Scientist: How does an antibody grip a surface that mixes exposed hydrophobic side chains with charged residues and glycine-containing loops? That is the problem at this site on a polyketide cyclase from Actinomyces.

The target sequence is: MWSTECERTADLPVEVLWETWIKVLSGEIELPQGDRYEPREPVGPGASITMTPAGQDSVEITVTRWEPPHVQADRVSYGGVELTFTHSFMPTQTQGKSVVVTRLDVDGPGADDAGPAIGPRIAEDFPQAIDSLIEAARVDM

The starting antibody Fv is: VH: EVQLEESGGGLVTPGGSLRLSCAASGYTFSAILQSWVRQTPEKRLEWVAFIWFRSILISYPDTVKGRFTISRDDAKNTLYLQMSSLQSEDTAMYYCTRDSNDNRRYWGRGTTLTVSS VL: QAVVTQESALTTSPGETVTLTCRSSTGAVTEAQWANWVQEKPDHLFTGLIGATSDRYAGVPVRFSGSLIGGKAALTITGAQTEDEAIYFCALQTIKSMVFGGGTKLTVL

Co-folded model of the target and the binder:
Amino acid sequence: MWSTECERTADLPVEVLWETWIKVLSGEIELPQGDRYEPREPVGPGASITMTPAGQDSVEITVTRWEPPHVQADRVSYGGVELTFTHSFMPTQTQGKSVVVTRLDVDGPGADDAGPAIGPRIAEDFPQAIDSLIEAARVDM
Amino acid sequence: EVQLEESGGGLVTPGGSLRLSCAASGYTFSAILQSWVRQTPEKRLEWVAFIWFRSILISYPDTVKGRFTISRDDAKNTLYLQMSSLQSEDTAMYYCTRDSNDNRRYWGRGTTLTVSS
Amino acid sequence: QAVVTQESALTTSPGETVTLTCRSSTGAVTEAQWANWVQEKPDHLFTGLIGATSDRYAGVPVRFSGSLIGGKAALTITGAQTEDEAIYFCALQTIKSMVFGGGTKLTVL
Repeated sequence: MWSTECERTADLPVEVLWETWIKVLSGEIELPQGDRYEPREPVGPGASITMTPAGQDSVEITVTRWEPPHVQADRVSYGGVELTFTHSFMPTQTQGKSVVVTRLDVDGPGADDAGPAIGPRIAEDFPQAIDSLIEAARVDM
Repeated sequence: EVQLEESGGGLVTPGGSLRLSCAASGYTFSAILQSWVRQTPEKRLEWVAFIWFRSILISYPDTVKGRFTISRDDAKNTLYLQMSSLQSEDTAMYYCTRDSNDNRRYWGRGTTLTVSS
Repeated sequence: QAVVTQESALTTSPGETVTLTCRSSTGAVTEAQWANWVQEKPDHLFTGLIGATSDRYAGVPVRFSGSLIGGKAALTITGAQTEDEAIYFCALQTIKSMVFGGGTKLTVL
């Protein structure tokens, strides 16, 4: 098992961040230099989504967690490993301020080798992706 | 489905260079892993290059590292193998392979490289 | 470097179950060595069968199954057919490498 995460604080309510994220997942909006999402069915638990990273080949992902308005996770597999992306939106003690987390988990046989080999490259986009989501959520308000 | 077609093989003298191409045709799904594998005259299979999705990892065995370079052109659905400093031991049938998002591992029909004086 | 070893040849008959094995010189094969199986038929026709030890690729007949048996990777053909006569290669794979065995020639008489 190998994991990494990126965290940001946003001066926005969780619900605004969640609704903006769902618009991204549904393909209604695209974030600048962000991944493009094309759902094959309405987004929700078990849904298949074609995800296209900027300038890259598409991959098929499957929604595995769906806990509105706080958590959405999706998964892709190759070899003996599974990559799980978890997007979390949590309130803080300060009204109107939220914590946004994007996490990658690499699990399965061989993850101790595969995670360090590929995980950092996958995760280097997390800070920009979160910042773009927050900015899009501000505009959407 | 996907069909893979290698090209660019031929006869080269030791120390020479050659570029192999592998064109994907048909309705293609996203490639998770693309590779070059060779079959020697002794019928041994040897992996010679990996390129993972988003080019997040490229790897080679020590036998070809520094001499071979894998690359891809997604707009053309084409995989490349640039080979330099070729040696007689590089004589083989070269195949491209593609692990695609449709749960299939495709193999091409191969192109022959002969390194001979 | 690991040496991957397979039976050089096996003979079976239509309807019989046959198991091909794949051993590593460095120790027991575990699921972390993502065992792969590929079939070679005449005129250099290669077909991927199994990945990640036991995951059958789409379109591969269900009579082919992959497993770990006694510290070896195994390909089992349950109810072999005459068209299964071929050379079968195993490969042990990680995120960074792949090492092939020498191949097993399966004869179906």

Colleague: It must cover the greasy patches without stranding polar groups. All structures and binding effects discussed here are computed predictions, not experimental measurements. H: and L: mark the antibody's heavy and light chains, each numbered sequentially, and residues without a prefix belong to the target.

Scientist: What happens with H:S30→G, H:A31→R, H:L57→R and H:D99→N, spread across the heavy-chain CDRs?

Colleague: Predicted binding is sharply reduced, and no reliable pose emerges. In the starting design, H:S30 lies against D57, S58 and V59 and hydrogen-bonds to the S58 backbone, while H:L57 rests on I118. H:A31 only grazes D57, and H:D99 has no consistent partner. Removing a hydroxyl or placing charge against isoleucine could each hurt, but their effects cannot be separated.

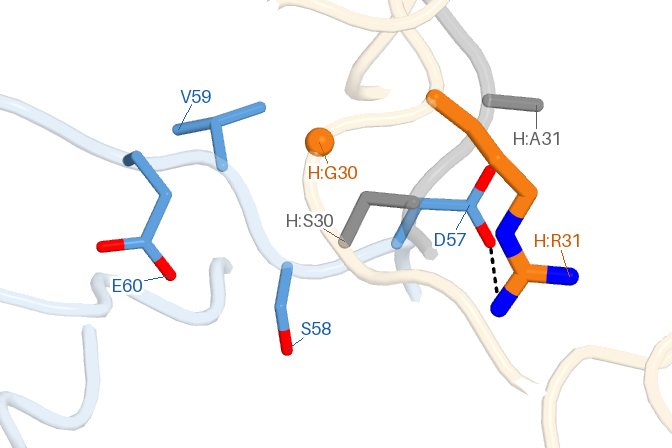
H:S30→G and H:A31→R near D57, S58, V59 and E60, with old side chains gray, new ones orange and target residues blue. Each close-up shows one of several predicted models, with close polar atoms joined by dashes; the text counts only contacts that most of the models share.

Scientist: And H:I32→E in CDR-H1, with L:E31→M, L:W34→S and L:I95→M in the light chain?

Colleague: The predicted effect is strongly negative, with no dependable pose. Originally H:I32 meets Y78, L:E31 meets P109, and L:I95 covers A114 and I118. L:W34 lies over G79 and G80 and hydrogen-bonds to the P109 backbone. The variant probably sacrifices too much nonpolar contact, though no single substitution can be blamed.

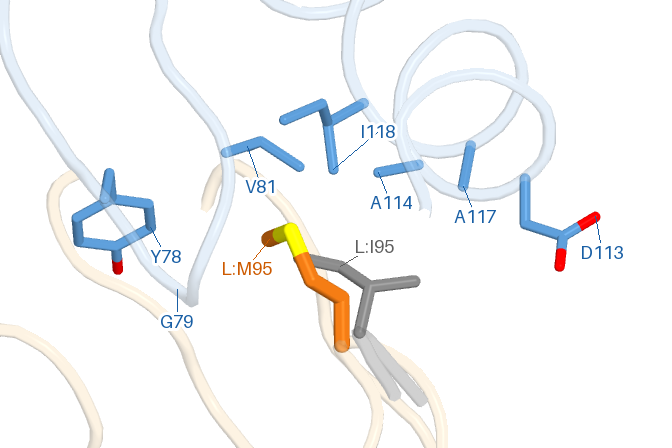
L:I95→M beside Y78, A114, A117 and I118.

Scientist: What about H:D99→E alone, in CDR-H3?

Colleague: Predicted binding is essentially unchanged. The aspartate has no lasting target contact, and the longer glutamate merely brushes G79. The starting design remains the current lead.

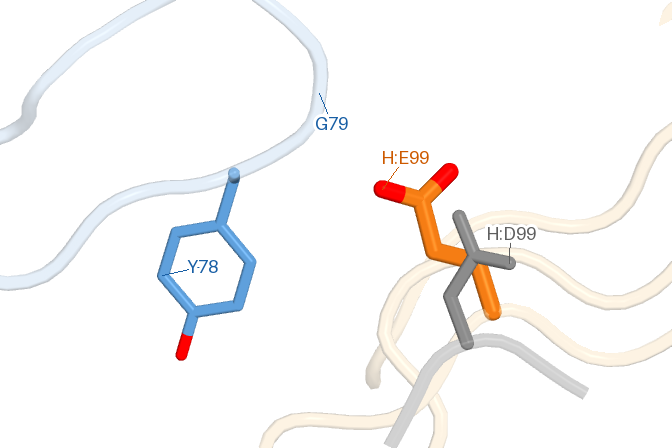
H:D99→E near Y78 and G79.

Scientist: And H:A31→N in CDR-H1?

Colleague: The predicted effect is neutral, so it is not kept. Both side chains only skim D57, and the added amide apparently finds no useful partner.

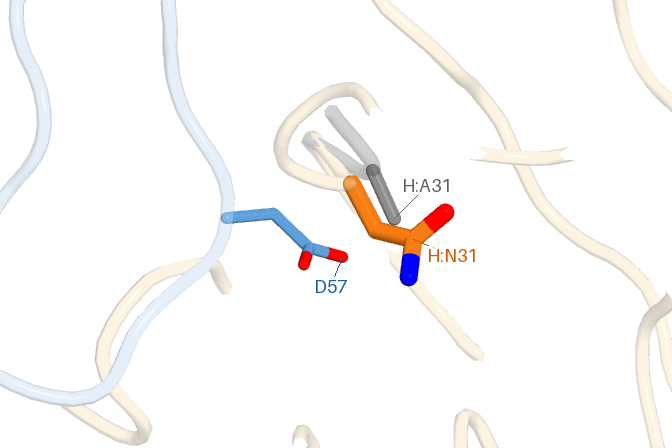
H:A31→N beside D57.

Scientist: Suppose H:I56→F in CDR-H2 comes with H:R105→Y, L:Q93→M and L:K96→Q in the CDR3 loops?

Colleague: Predicted binding is reduced, and the current lead stands. H:I56 sits against the helix residues I118, R121 and I122. Phenylalanine keeps I122 and reaches Y78 but loses the other two, while H:F53 picks up V59. Positions H:105 and L:93 stay clear of the target, and L:96 still just brushes A117. A rigid ring may suit this helix poorly, although it is not tested alone.

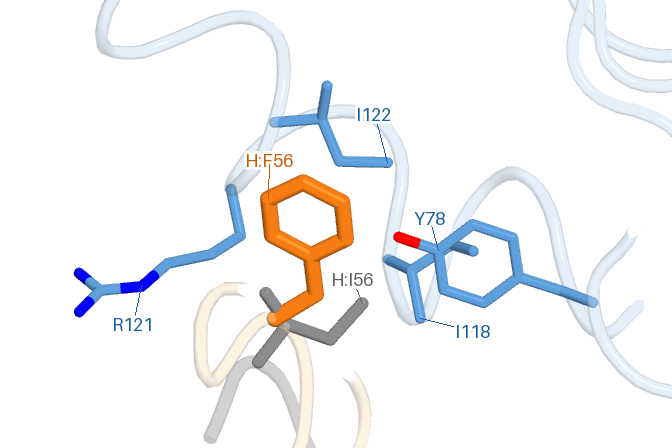
H:I56→F among Y78, I118, R121 and I122.

Scientist: What does H:W52→R do in CDR-H2?

Colleague: Its predicted effect is severely negative, leaving no trustworthy pose. The tryptophan makes only glancing contact with Y78, which does not explain so large a loss. Its ring may support neighbouring loops, or this spot may tolerate charge badly.

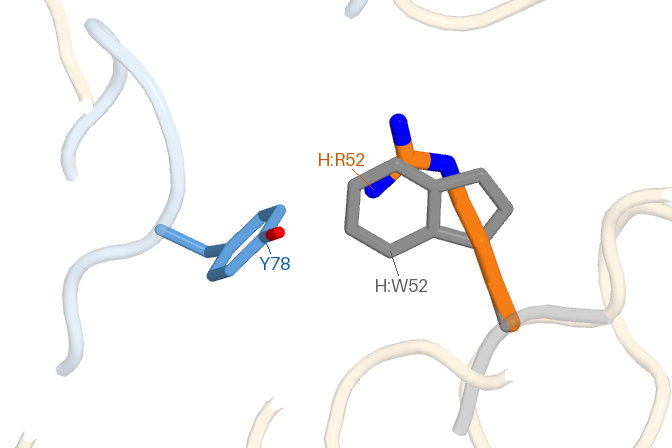
H:W52→R near Y78, with the variant overlaid on the earlier design's pose.

Scientist: And next door, H:F53→H?

Colleague: Predicted binding is improved, making this the current lead. Phenylalanine only grazes Q56 and I122. Histidine settles against P53, D57, V59 and Y78, and hydrogen-bonds to Y78 and the D57 backbone. H:I56 also gains contact with Y78, as does the framework's H:D74 with D57. The likely advantage is a ring that still fits nonpolar neighbours while its nitrogens satisfy polar ones.

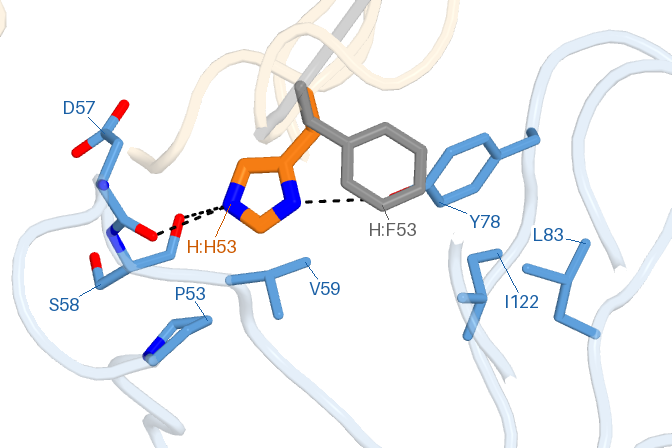
H:F53→H among P53, D57, V59 and Y78.

Scientist: From there, how does H:H53→L fare with L:I95→L, L:S97→Y and L:M98→K in CDR-L3?

Colleague: Predicted binding is greatly reduced, with no convincing pose, so histidine stays. Leucine cannot make its side-chain hydrogen bonds, and reshaping L:I95 may disturb the fit on A114 and I118. L:S97 and L:M98 have no regular target contacts to lose. The histidine's removal is a plausible cause, but is not isolated.

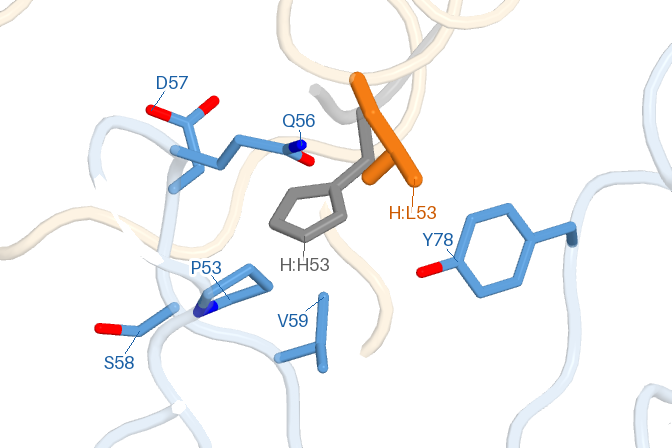
H:H53→L near P53, D57, V59 and Y78.

Scientist: What about H:I56→L with L:E31→K in CDR-L1?

Colleague: Predicted binding stays about the same, and neither is adopted. Leucine keeps the isoleucine's contacts with Y78, I118, R121 and I122. Lysine rests on P109 as glutamate does, suggesting that this contact depends little on the sign of the charge.

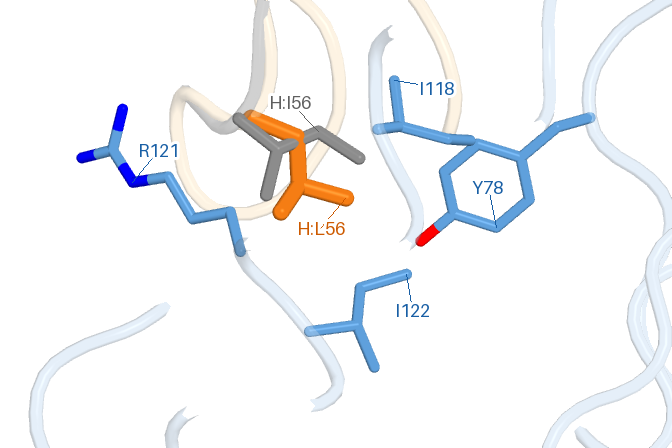
H:I56→L against Y78, I118, R121 and I122.

Scientist: And L:W34→N alone, also in CDR-L1?

Colleague: The predicted effect is heavily negative, and no credible pose remains. In the current lead, tryptophan spans G79, G80 and V81 and hydrogen-bonds to the P109 backbone. Glycines expose backbone that a broad, flat ring can cover. Asparagine can donate a hydrogen bond but probably lacks the area and reach, as would the earlier serine.

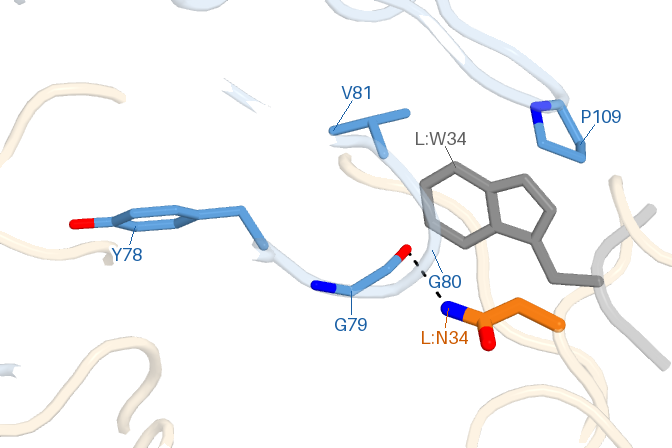
L:W34→N near G79, G80, V81 and P109.

Scientist: How about H:I56→V with L:A52→S in CDR-L2?

Colleague: The predicted effect is positive, and both enter the current lead. Valine retains I118, R121 and I122 while giving up Y78. Alanine at L:52 brushes G80, and serine brushes G79 too. A compact aliphatic side chain seems sufficient against the helix, but these small shifts do not show which substitution helps.

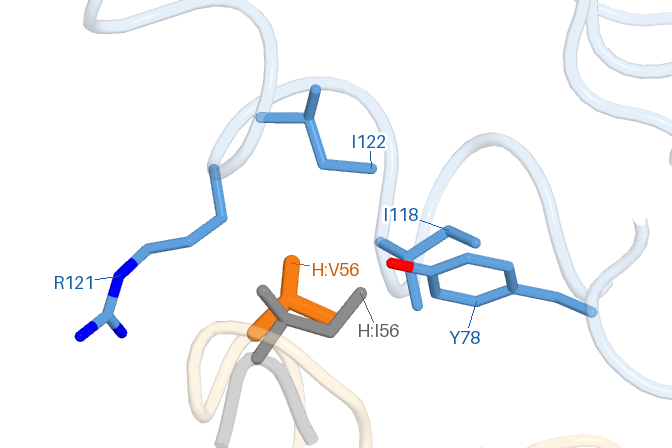
H:I56→V near Y78, I118, R121 and I122.

Scientist: What follows from H:N101→F in CDR-H3?

Colleague: Predicted binding is reduced, so it is set aside. Asparagine lies against E60 and hydrogen-bonds to its backbone. Phenylalanine trades this for the strand residues V59 and V76. Meanwhile H:I32 loses V59, and H:D74 loses a hydrogen bond to the D57 backbone. In these surroundings, the new hydrophobic contact apparently fails to repay the losses.

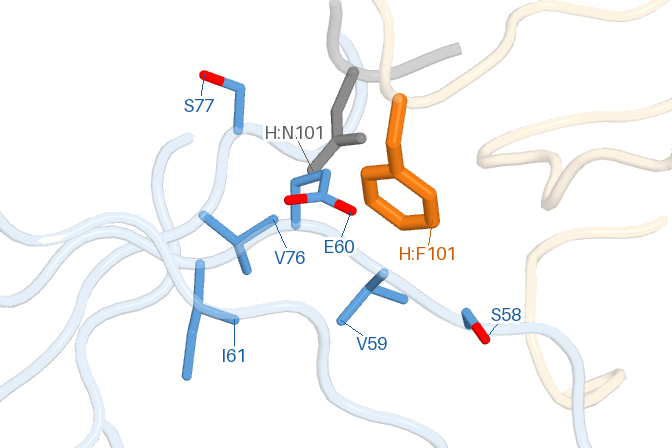
H:N101→F beside V59, E60 and V76.

Scientist: And H:N101→F together with H:I32→L, H:R54→G and L:E31→K?

Colleague: Predicted binding is improved, and all four join the current lead. H:F101 now touches E60 as well as V59 and V76. H:L32 keeps Y78 but releases V59, and L:K31 stays on P109. In CDR-H2, H:R54 had a salt bridge to D35, contact with P53 and Q56, and a backbone hydrogen bond to Q56; glycine merely skims Q56 and R121.

Elsewhere, H:F29 gains R40 and E60, and H:H53 gains a hydrogen bond to the S58 backbone. H:H53 loses P53, L:W34 loses V81, and H:D74 loses its bond to D57. Since phenylalanine alone is unfavorable, context matters. Its companions may let the loops settle differently around it, but none can take the credit individually.

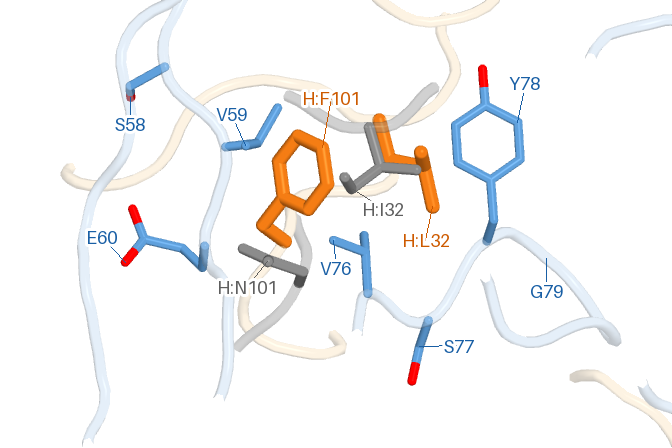
H:N101→F and H:I32→L around V59, E60, V76 and Y78.

Scientist: What of H:L57→V with L:A32→L, L:I95→Y and L:K96→D?

Colleague: The predicted effect is markedly negative, without a reliable pose. In the current lead, H:L57 touches I118, L:A32 touches P109, L:I95 fits against Y78, A114 and I118, and L:K96 grazes A117. Valine may fall short, while leucine and tyrosine may crowd their partners. These causes, and the charge reversal, remain entangled.

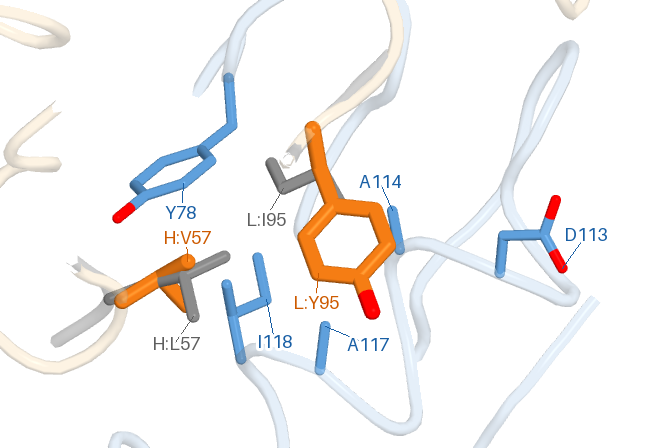
L:I95→Y and H:L57→V near Y78, A114 and I118, with the variant overlaid on the earlier design's pose.

Scientist: Which design comes out best overall?

Colleague: The one carrying H:I32→L, H:F53→H, H:R54→G, H:I56→V, H:N101→F, L:E31→K and L:A52→S. Its predicted binding is greatly improved over the start, and its interface is modelled with confidence.

Its sequence is: VH: EVQLEESGGGLVTPGGSLRLSCAASGYTFSALLQSWVRQTPEKRLEWVAFIWHGSVLISYPDTVKGRFTISRDDAKNTLYLQMSSLQSEDTAMYYCTRDSFDNRRYWGRGTTLTVSS VL: QAVVTQESALTTSPGETVTLTCRSSTGAVTKAQWANWVQEKPDHLFTGLIGSTSDRYAGVPVRFSGSLIGGKAALTITGAQTEDEAIYFCALQTIKSMVFGGGTKLTVL

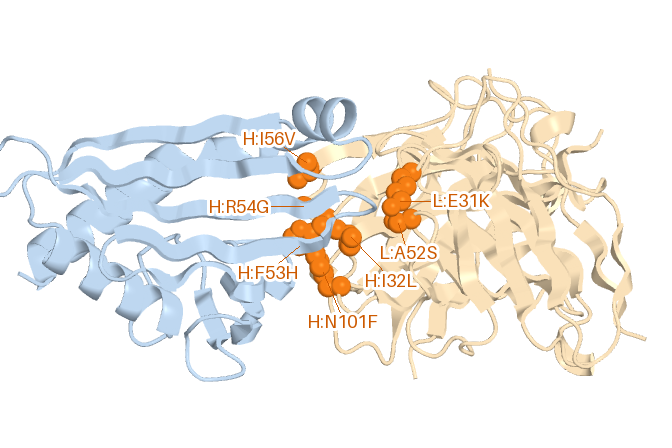
The whole final complex, with the target pale blue, the binder pale orange and side chains that differ from the start as orange spheres.

Scientist: So what does this target want from a binder?

Colleague: The predictions favor hydrogen-bonding side chains along the D57 and S58 backbone, supplied by H:H53 and H:S30. They favor tryptophan at L:34 over the glycine loop and at H:52 beside Y78 and G79. Aliphatic residues cover the helix and Y78 through H:V56, H:L57, L:I95 and H:L32, although none is tested alone. H:F29 covers R40 and E60, and H:F101 suits the strand valines only with accompanying changes. L:31 appears to accept either charge.

The predictions argue against replacing those tryptophans with the polar or charged residues tried. More tentatively, they discourage charge against I118 or Y78, bulky rings against the helix, and purely hydrophobic side chains at H:53.